The target is a bacterial protein annotated as containing a transcription factor zinc-finger domain, and the sequence here may be just one domain of it.

Target sequence: MIPVCPKCDVPLLILRFQEVEVDYCDRCRGLWLDAGEIEELLGPQRDDMLVRALNQPAEARPTRYLCPRCDQPLHEIPVLDVKLDRCPTGHGLWFDDGELRRVLARGGAQESVAYLNALFGKT

Starting binder, a nanobody: QVQLQESGGGLVQPGGSLRLSCSASGSISGFDLMGWYRQALGKQRELVANIFLLNIEAYIDSVKGRFTISRDNAKNMVYLQMNSLKPEDTAVYFCNAVKDISRRGDPEYQYWGQGTQVTVSS

A model of the two together, with the target as the first chain:
Amino acid sequence: MIPVCPKCDVPLLILRFQEVEVDYCDRCRGLWLDAGEIEELLGPQRDDMLVRALNQPAEARPTRYLCPRCDQPLHEIPVLDVKLDRCPTGHGLWFDDGELRRVLARGGAQESVAYLNALFGKT
Amino acid sequence: QVQLQESGGGLVQPGGSLRLSCSASGSISGFDLMGWYRQALGKQRELVANIFLLNIEAYIDSVKGRFTISRDNAKNMVYLQMNSLKPEDTAVYFCNAVKDISRRGDPEYQYWGQGTQVTVSS
């Protein structure tokens, strides 16, 4: 099954981000990260509070957007000042345009932020 | 204004390899995005791979693990290493460049090569 963008319903591109492979929508600039990949981008000295927020217990806040791995509705979770979309069965996270950059910047992951600027341009 | 020229195409058997090269007439270090597209007979041109600043690579699913895009700014070259070639990879391959990624949707800000034929056939 070829993964598709939850928002645009077009095939996702496979983006090599140093040692991490993520799925990218060229139409809306959203990103899908499989479970565990956000921790890799944050790095070995990642903030435990941020990681716990990213992995917070499930609450039923379904959206109309589907998980690229299993087609179940993604659920909204609040992280910092943004609302991310999470697969309820733990496949990963969807970030709308700009959201991953904000999370990584708040987490102090400057190298990863520089890579996002190369992908999207500086804000 | 930059001119792009592809080379390295040819006839190859299934499972074989080719390396495509794209030569630029000017510096590519100022370009945000370089890429390879392909067009099979009777089909629409499709993206194959992109390379962004900091050498971030993107691929369509059907070529991931078989194709590798790279660039050499000192030589003003972009490459596409194609391994494990299949008949469905048969197409004309075009080099593409975008100077400002914020304007990538505007055809007037894109530069295209003339294309090089790749044919995968027994």

The site combines target strand residues (L13 to F17, E21, Y24), a helical patch (A114, Y115, A118 to F120) and nearby loop residues such as D26. Numbering is sequential along each chain, not an antibody scheme. Every structure and binding outcome here is computed, not measured. Each mutant is built from and compared with the reference, the best design up to that point.

## Mutant 1

Do L53->V and A58->V together leave binding intact?

Prediction: No, they impair it severely. In the binder's CDR2, L53 rests against target A118 and A58 against target L15. Valine shortens the first side chain and adds a branch beside the backbone at the second. The mutant has no reliable docking position, and either mutation could be responsible.

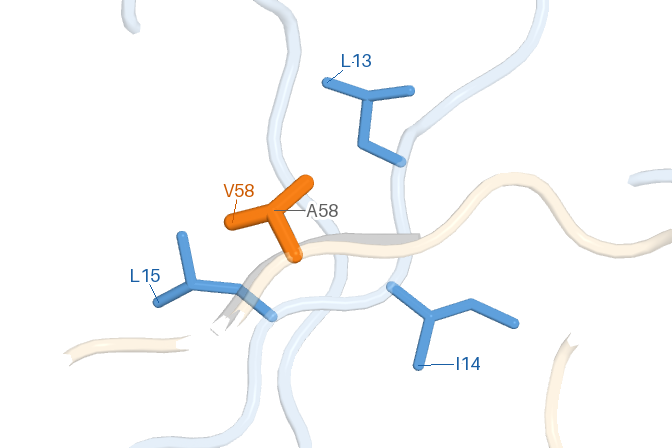
A58->V overlaid on the reference pose near target L13, I14 and L15, with the old side chain gray, the new one orange and target residues blue. In every panel, a dashed line is a polar contact in that particular model; some don't hold up in repeat predictions, and the text doesn't count them.

## Mutant 2

Is the R104->G mutant worse at binding than the reference?

Prediction: Yes, much worse. R104 in CDR3 hydrogen-bonds to target Y24 and forms a salt bridge with target D26, despite lying near the like-charged target R29. With glycine, no dependable complex emerges. Losing the long polar side chain probably matters, though glycine may also loosen the loop.

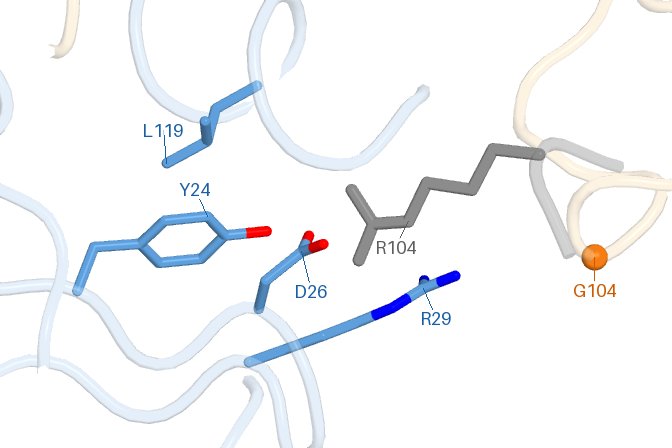
R104->G overlaid on the reference pose, with target Y24, D26, R29 and L119.

## Mutant 3

If A58->F were made, would binding suffer?

Prediction: Yes, badly. The small A58 lies against target L15, and with phenylalanine the binder's placement becomes uncertain. A rigid aromatic ring may be too bulky for this spot beside the strand.

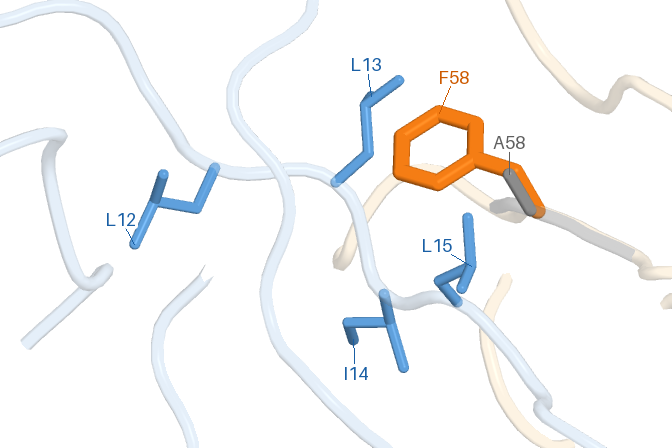
A58->F overlaid on the reference pose, with target L12 to L15.

## Mutant 4

Hypothetically, would I101->F with R104->Q make binding worse or better?

Prediction: Far worse. In CDR3, I101 touches target L119, while R104 engages target Y24 and D26. Phenylalanine adds bulk, and glutamine can hydrogen-bond but cannot form a salt bridge. No convincing arrangement remains to show which matters more.

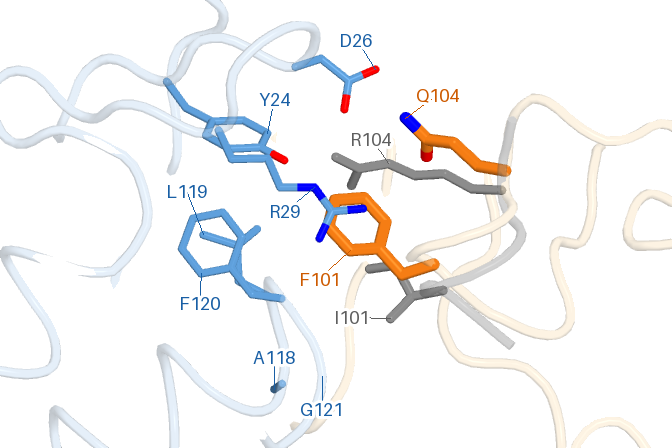
I101->F and R104->Q overlaid on the reference pose, with target Y24, D26, R29 and A118 to G121.

## Mutant 5

Would dropping A58->L with Y59->F from the panel mean missing a better binder?

Prediction: Yes, this mutant binds far better. Where A58 meets only target L15, leucine reaches target L13, L15 and Y24, plausibly filling a hydrophobic patch. F59 gives up tyrosine's hydroxyl but keeps the backbone hydrogen bond to target I14.

The gain comes even though binder L47 leaves target L13, binder L53 leaves target A118, and binder R104 loses its salt bridge to target D26. The new contacts point to leucine, but this pair cannot separate the contributions. Both mutations enter the reference.

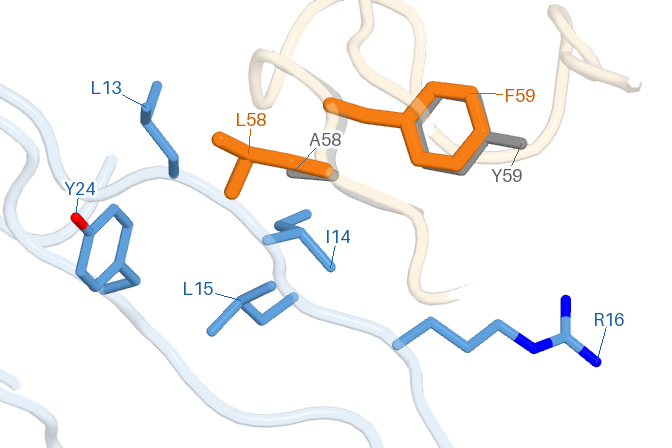
A58->L and Y59->F with target L13 to R16 and Y24.

## Mutant 6

Does I56->L with L58->D leave binding intact?

Prediction: No, it impairs binding greatly. I56 in CDR2 nestles against target L15, F17 and Y115, and L58 covers target L13, L15 and Y24. The mutant finds no trustworthy fit. Burying aspartate's charge on a hydrophobic surface is a likely cost, though the reshaped side chain at 56 may contribute.

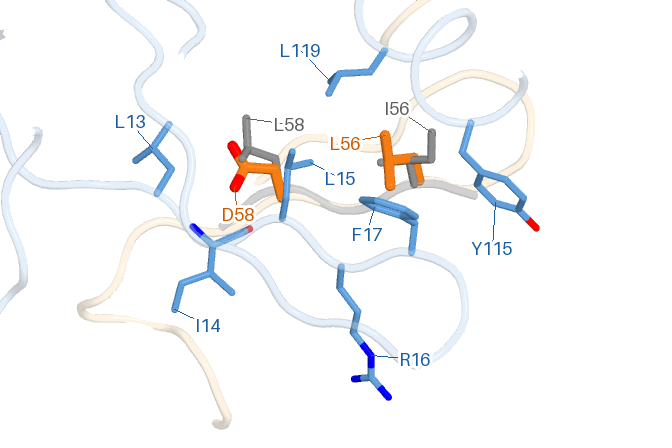
I56->L and L58->D overlaid on the reference pose, with target L13 to F17, Y115 and L119.

## Mutant 7

Is the mutant with F59->G and R104->S worse at binding than the reference?

Prediction: Yes, far worse. F59 makes a backbone hydrogen bond with target I14, and R104 at this stage hydrogen-bonds to the backbone of target L119, still near target R29. The mutant's docking is unresolved. Glycine may make the strand pairing too flexible, and serine lacks arginine's reach, but neither effect is isolated.

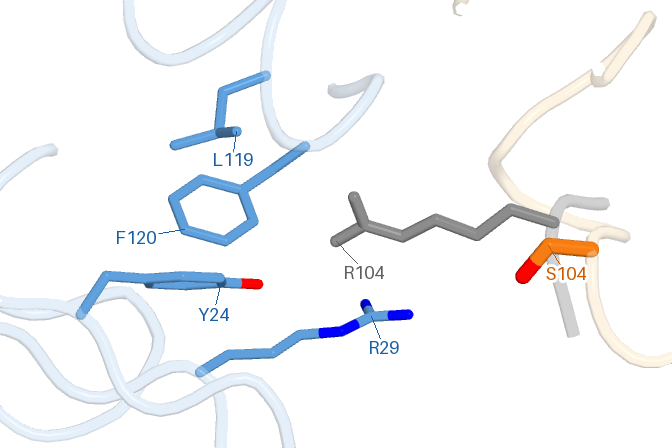
R104->S overlaid on the reference pose, with target Y24, R29, L119 and F120.

## Mutant 8

If I101->V were made, would binding suffer?

Prediction: No, it would improve. Valine is one carbon smaller than isoleucine yet keeps the contact with target L119, and binder R104 regains its salt bridge with target D26. The smaller side chain may let CDR3 settle more favorably. V101 joins the reference.

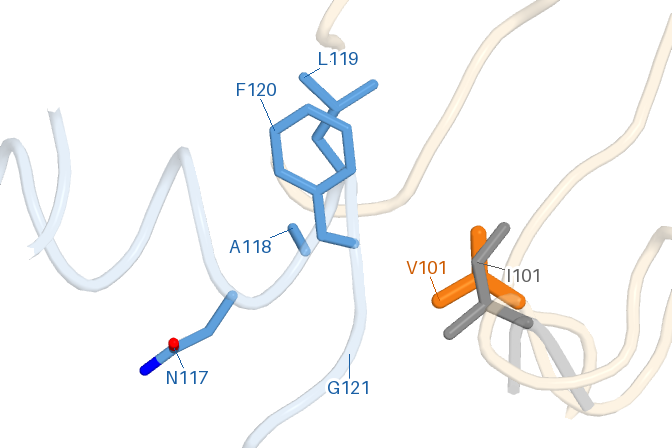
I101->V with target N117 to G121.

## Mutant 9

Hypothetically, would L58->A make binding worse or better?

Prediction: Worse. Leucine's packing against target L13, L15 and Y24 gives way to glancing contact with target I14 and L15. Binder L47 returns to target L13, evidently without making up the loss. Since F59 stays, this reversal shows that leucine itself helps.

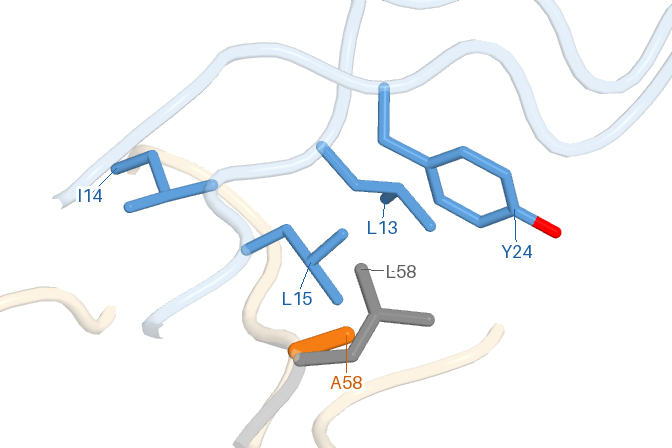
L58->A with target L13, I14, L15 and Y24.

## Mutant 10

Would leaving out F31->L with S102->T mean missing a better binder?

Prediction: Yes, it binds better. Position 31 in CDR1 has no consistent contact with the target as either residue. In CDR3, S102 grazes target F120, and threonine brushes both F120 and G121. Such faint contacts do not explain the gain or say which mutation supplies it. Both are carried forward.

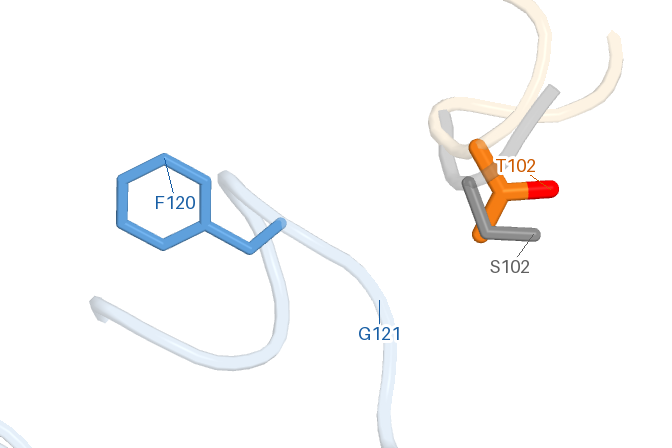
S102->T with target F120 and G121.

## Mutant 11

Does F59->I leave binding intact?

Prediction: No, it weakens binding sharply. In the current reference, F59 lies against target I14 and R16 besides making its backbone hydrogen bond to I14. Isoleucine keeps that bond and the I14 packing but loses R16. Binder E57 also stops packing against target R16, and binder V101 leaves target L119. The flat ring seems to support the wider interface in a way a branched side chain cannot.

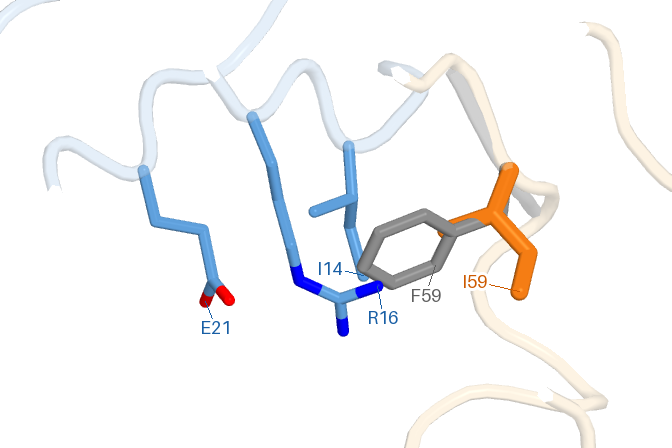
F59->I with target I14, R16 and E21.

## Mutant 12

Is the mutant with E57->F and L58->M worse at binding than the reference?

Prediction: Yes, by a wide margin. E57 in CDR2 lies along target R16 and pairs with its backbone, while L58 sits on target L13, L15 and Y24. No credible complex forms with the mutations. Phenylalanine removes a negative charge beside the arginine, and methionine is more flexible than leucine, so either could be costly.

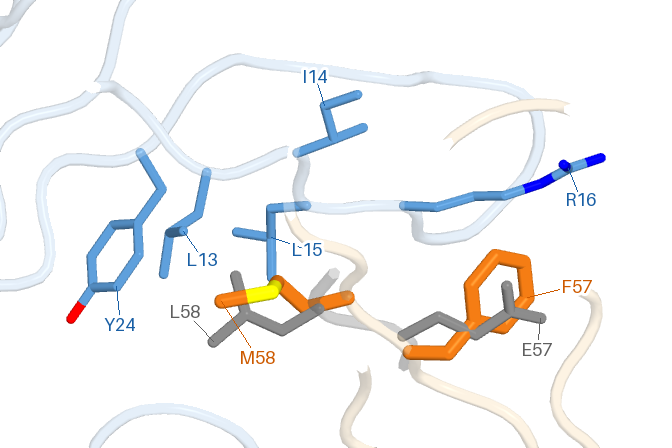
E57->F and L58->M overlaid on the reference pose, with target L13 to R16 and Y24.

## Mutant 13

If L54->V and L58->I were made, would binding suffer?

Prediction: Yes, considerably. L54 in CDR2 leans on target Y115 and A118, whereas valine makes no steady contact. I58 retains target L13 and L15 but loses Y24, and the binder shifts position. Both replacements branch closer to the backbone and may lack leucine's reach, though their effects are not separated.

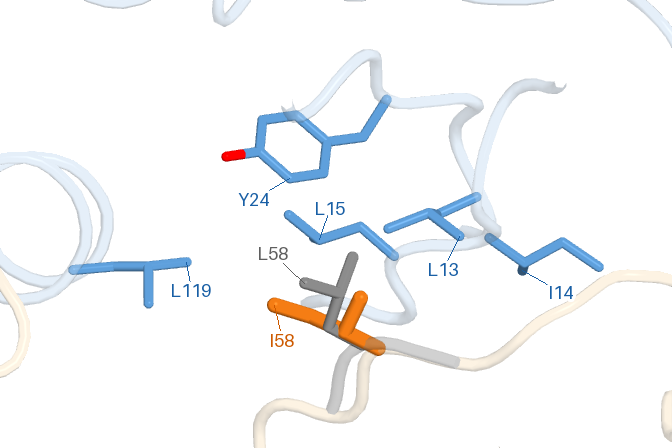
L58->I with target L13, I14, L15, Y24 and L119.

## Mutant 14

Hypothetically, would L54->F with L58->F make binding worse or better?

Prediction: Much worse. Rings replace the leucine on target Y115 and A118 and the leucine on target L13, L15 and Y24, leaving no well-defined binding mode. Phenylalanine at 58 is also damaging alone in mutant 3, so crowding there may suffice. The effect at 54 stays unknown.

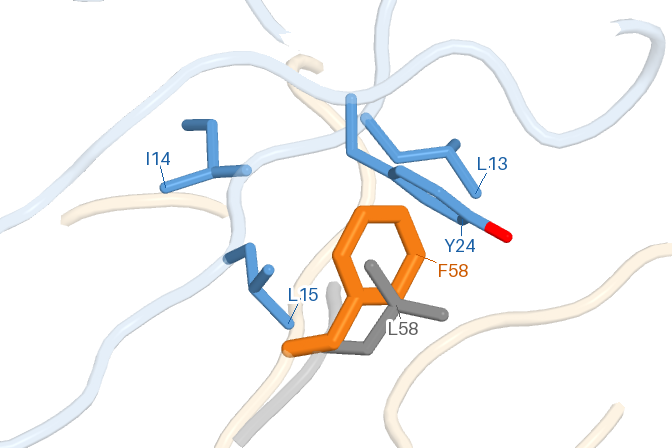
L58->F overlaid on the reference pose, with target L13, I14, L15 and Y24.

## Mutant 15

Would dropping F52->A with I56->V mean missing a better binder?

Prediction: No, binding declines steeply. F52 in CDR2 covers target L119, and I56 spans target L15, F17 and Y115. Both mutations remove hydrophobic bulk, and the binder cannot be placed with confidence. Lost packing is a reasonable explanation, with each position's share unclear.

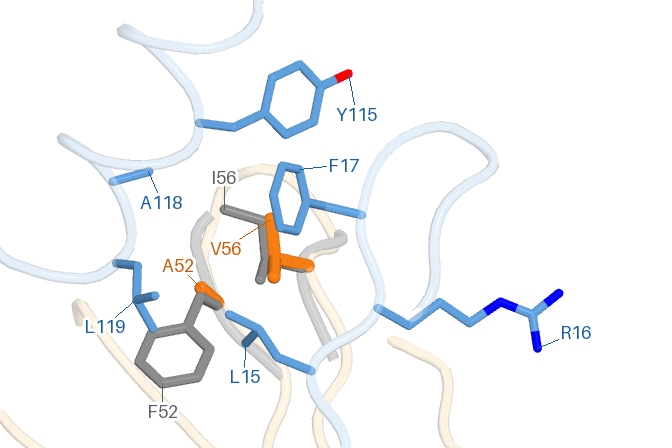
F52->A and I56->V overlaid on the reference pose, with target L15, R16, F17, Y115, A118 and L119.

## Mutant 16

Do L54->Y and F59->W together leave binding intact?

Prediction: No, they impair it heavily. Y54 still meets target Y115 and A118, as leucine does. W59 keeps the backbone hydrogen bond to target I14 but loses phenylalanine's packing on target I14 and R16, and binder I56 comes away from target L15. The lost contacts suggest that tryptophan fits poorly, although tyrosine may share the blame.

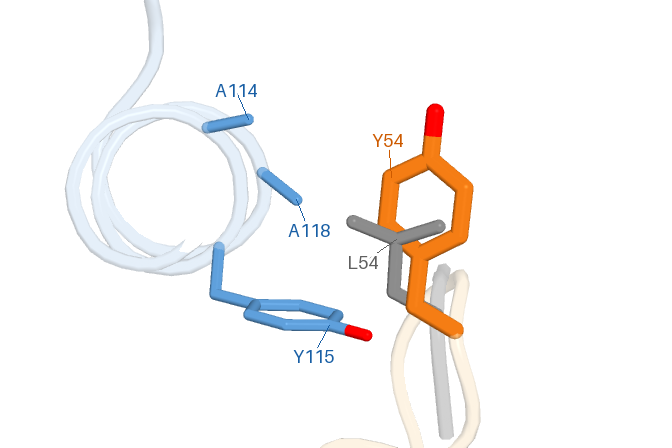
L54->Y with target A114, Y115 and A118.

## What the predictions favor

The best design overall is mutant 10, carrying F31->L, A58->L, Y59->F, I101->V and S102->T. It is predicted to bind far better than the starting nanobody, with a confidently modelled interface.

Final sequence: QVQLQESGGGLVQPGGSLRLSCSASGSISGLDLMGWYRQALGKQRELVANIFLLNIELFIDSVKGRFTISRDNAKNMVYLQMNSLKPEDTAVYFCNAVKDVTRRGDPEYQYWGQGTQVTVSS

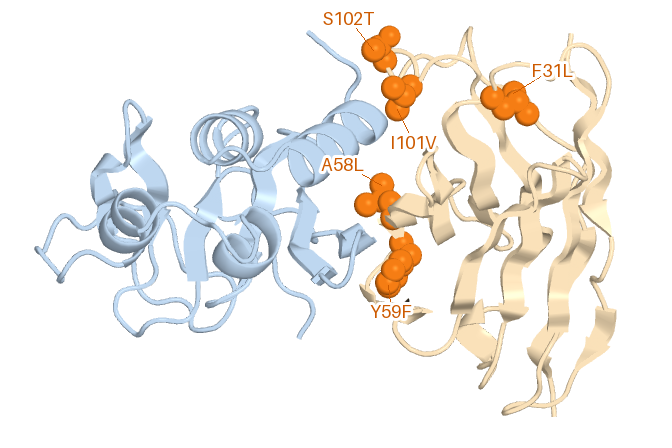
The whole final complex, with the target pale blue, the binder pale orange and side chains that differ from the start as orange spheres.

The predictions favor a CDR2 that pairs with the target strand, through backbone hydrogen bonds from binder E57 to target R16 and binder F59 to target I14. Position 58 does best with leucine, covering target L13, L15 and Y24. Position 59 does better with phenylalanine than isoleucine, although its advantage over tyrosine is not tested alone. Framework residues extend the interface: I60 meets target L13, D61 meets target I2 and I14, and K64 touches target I14 and forms a salt bridge with target E21.

Toward the helix, the favored design keeps hydrophobic side chains: F52 on target L119, L54 on target Y115 and A118, and I56 between target L15, F17 and Y115. These positions, like E57, are changed only in pairs, so their individual needs are less certain. In CDR3, the predictions favor a compact valine at 101 against target L119 and arginine at 104 near target D26, though that salt bridge is absent from one improved design.

The clearest things to avoid are phenylalanine or alanine at 58, isoleucine at 59 and glycine at 104, each predicted to weaken binding on its own. Paired mutations also caution against a charge at 58, tryptophan or glycine at 59, and trimming the hydrophobic side chains that face the helix.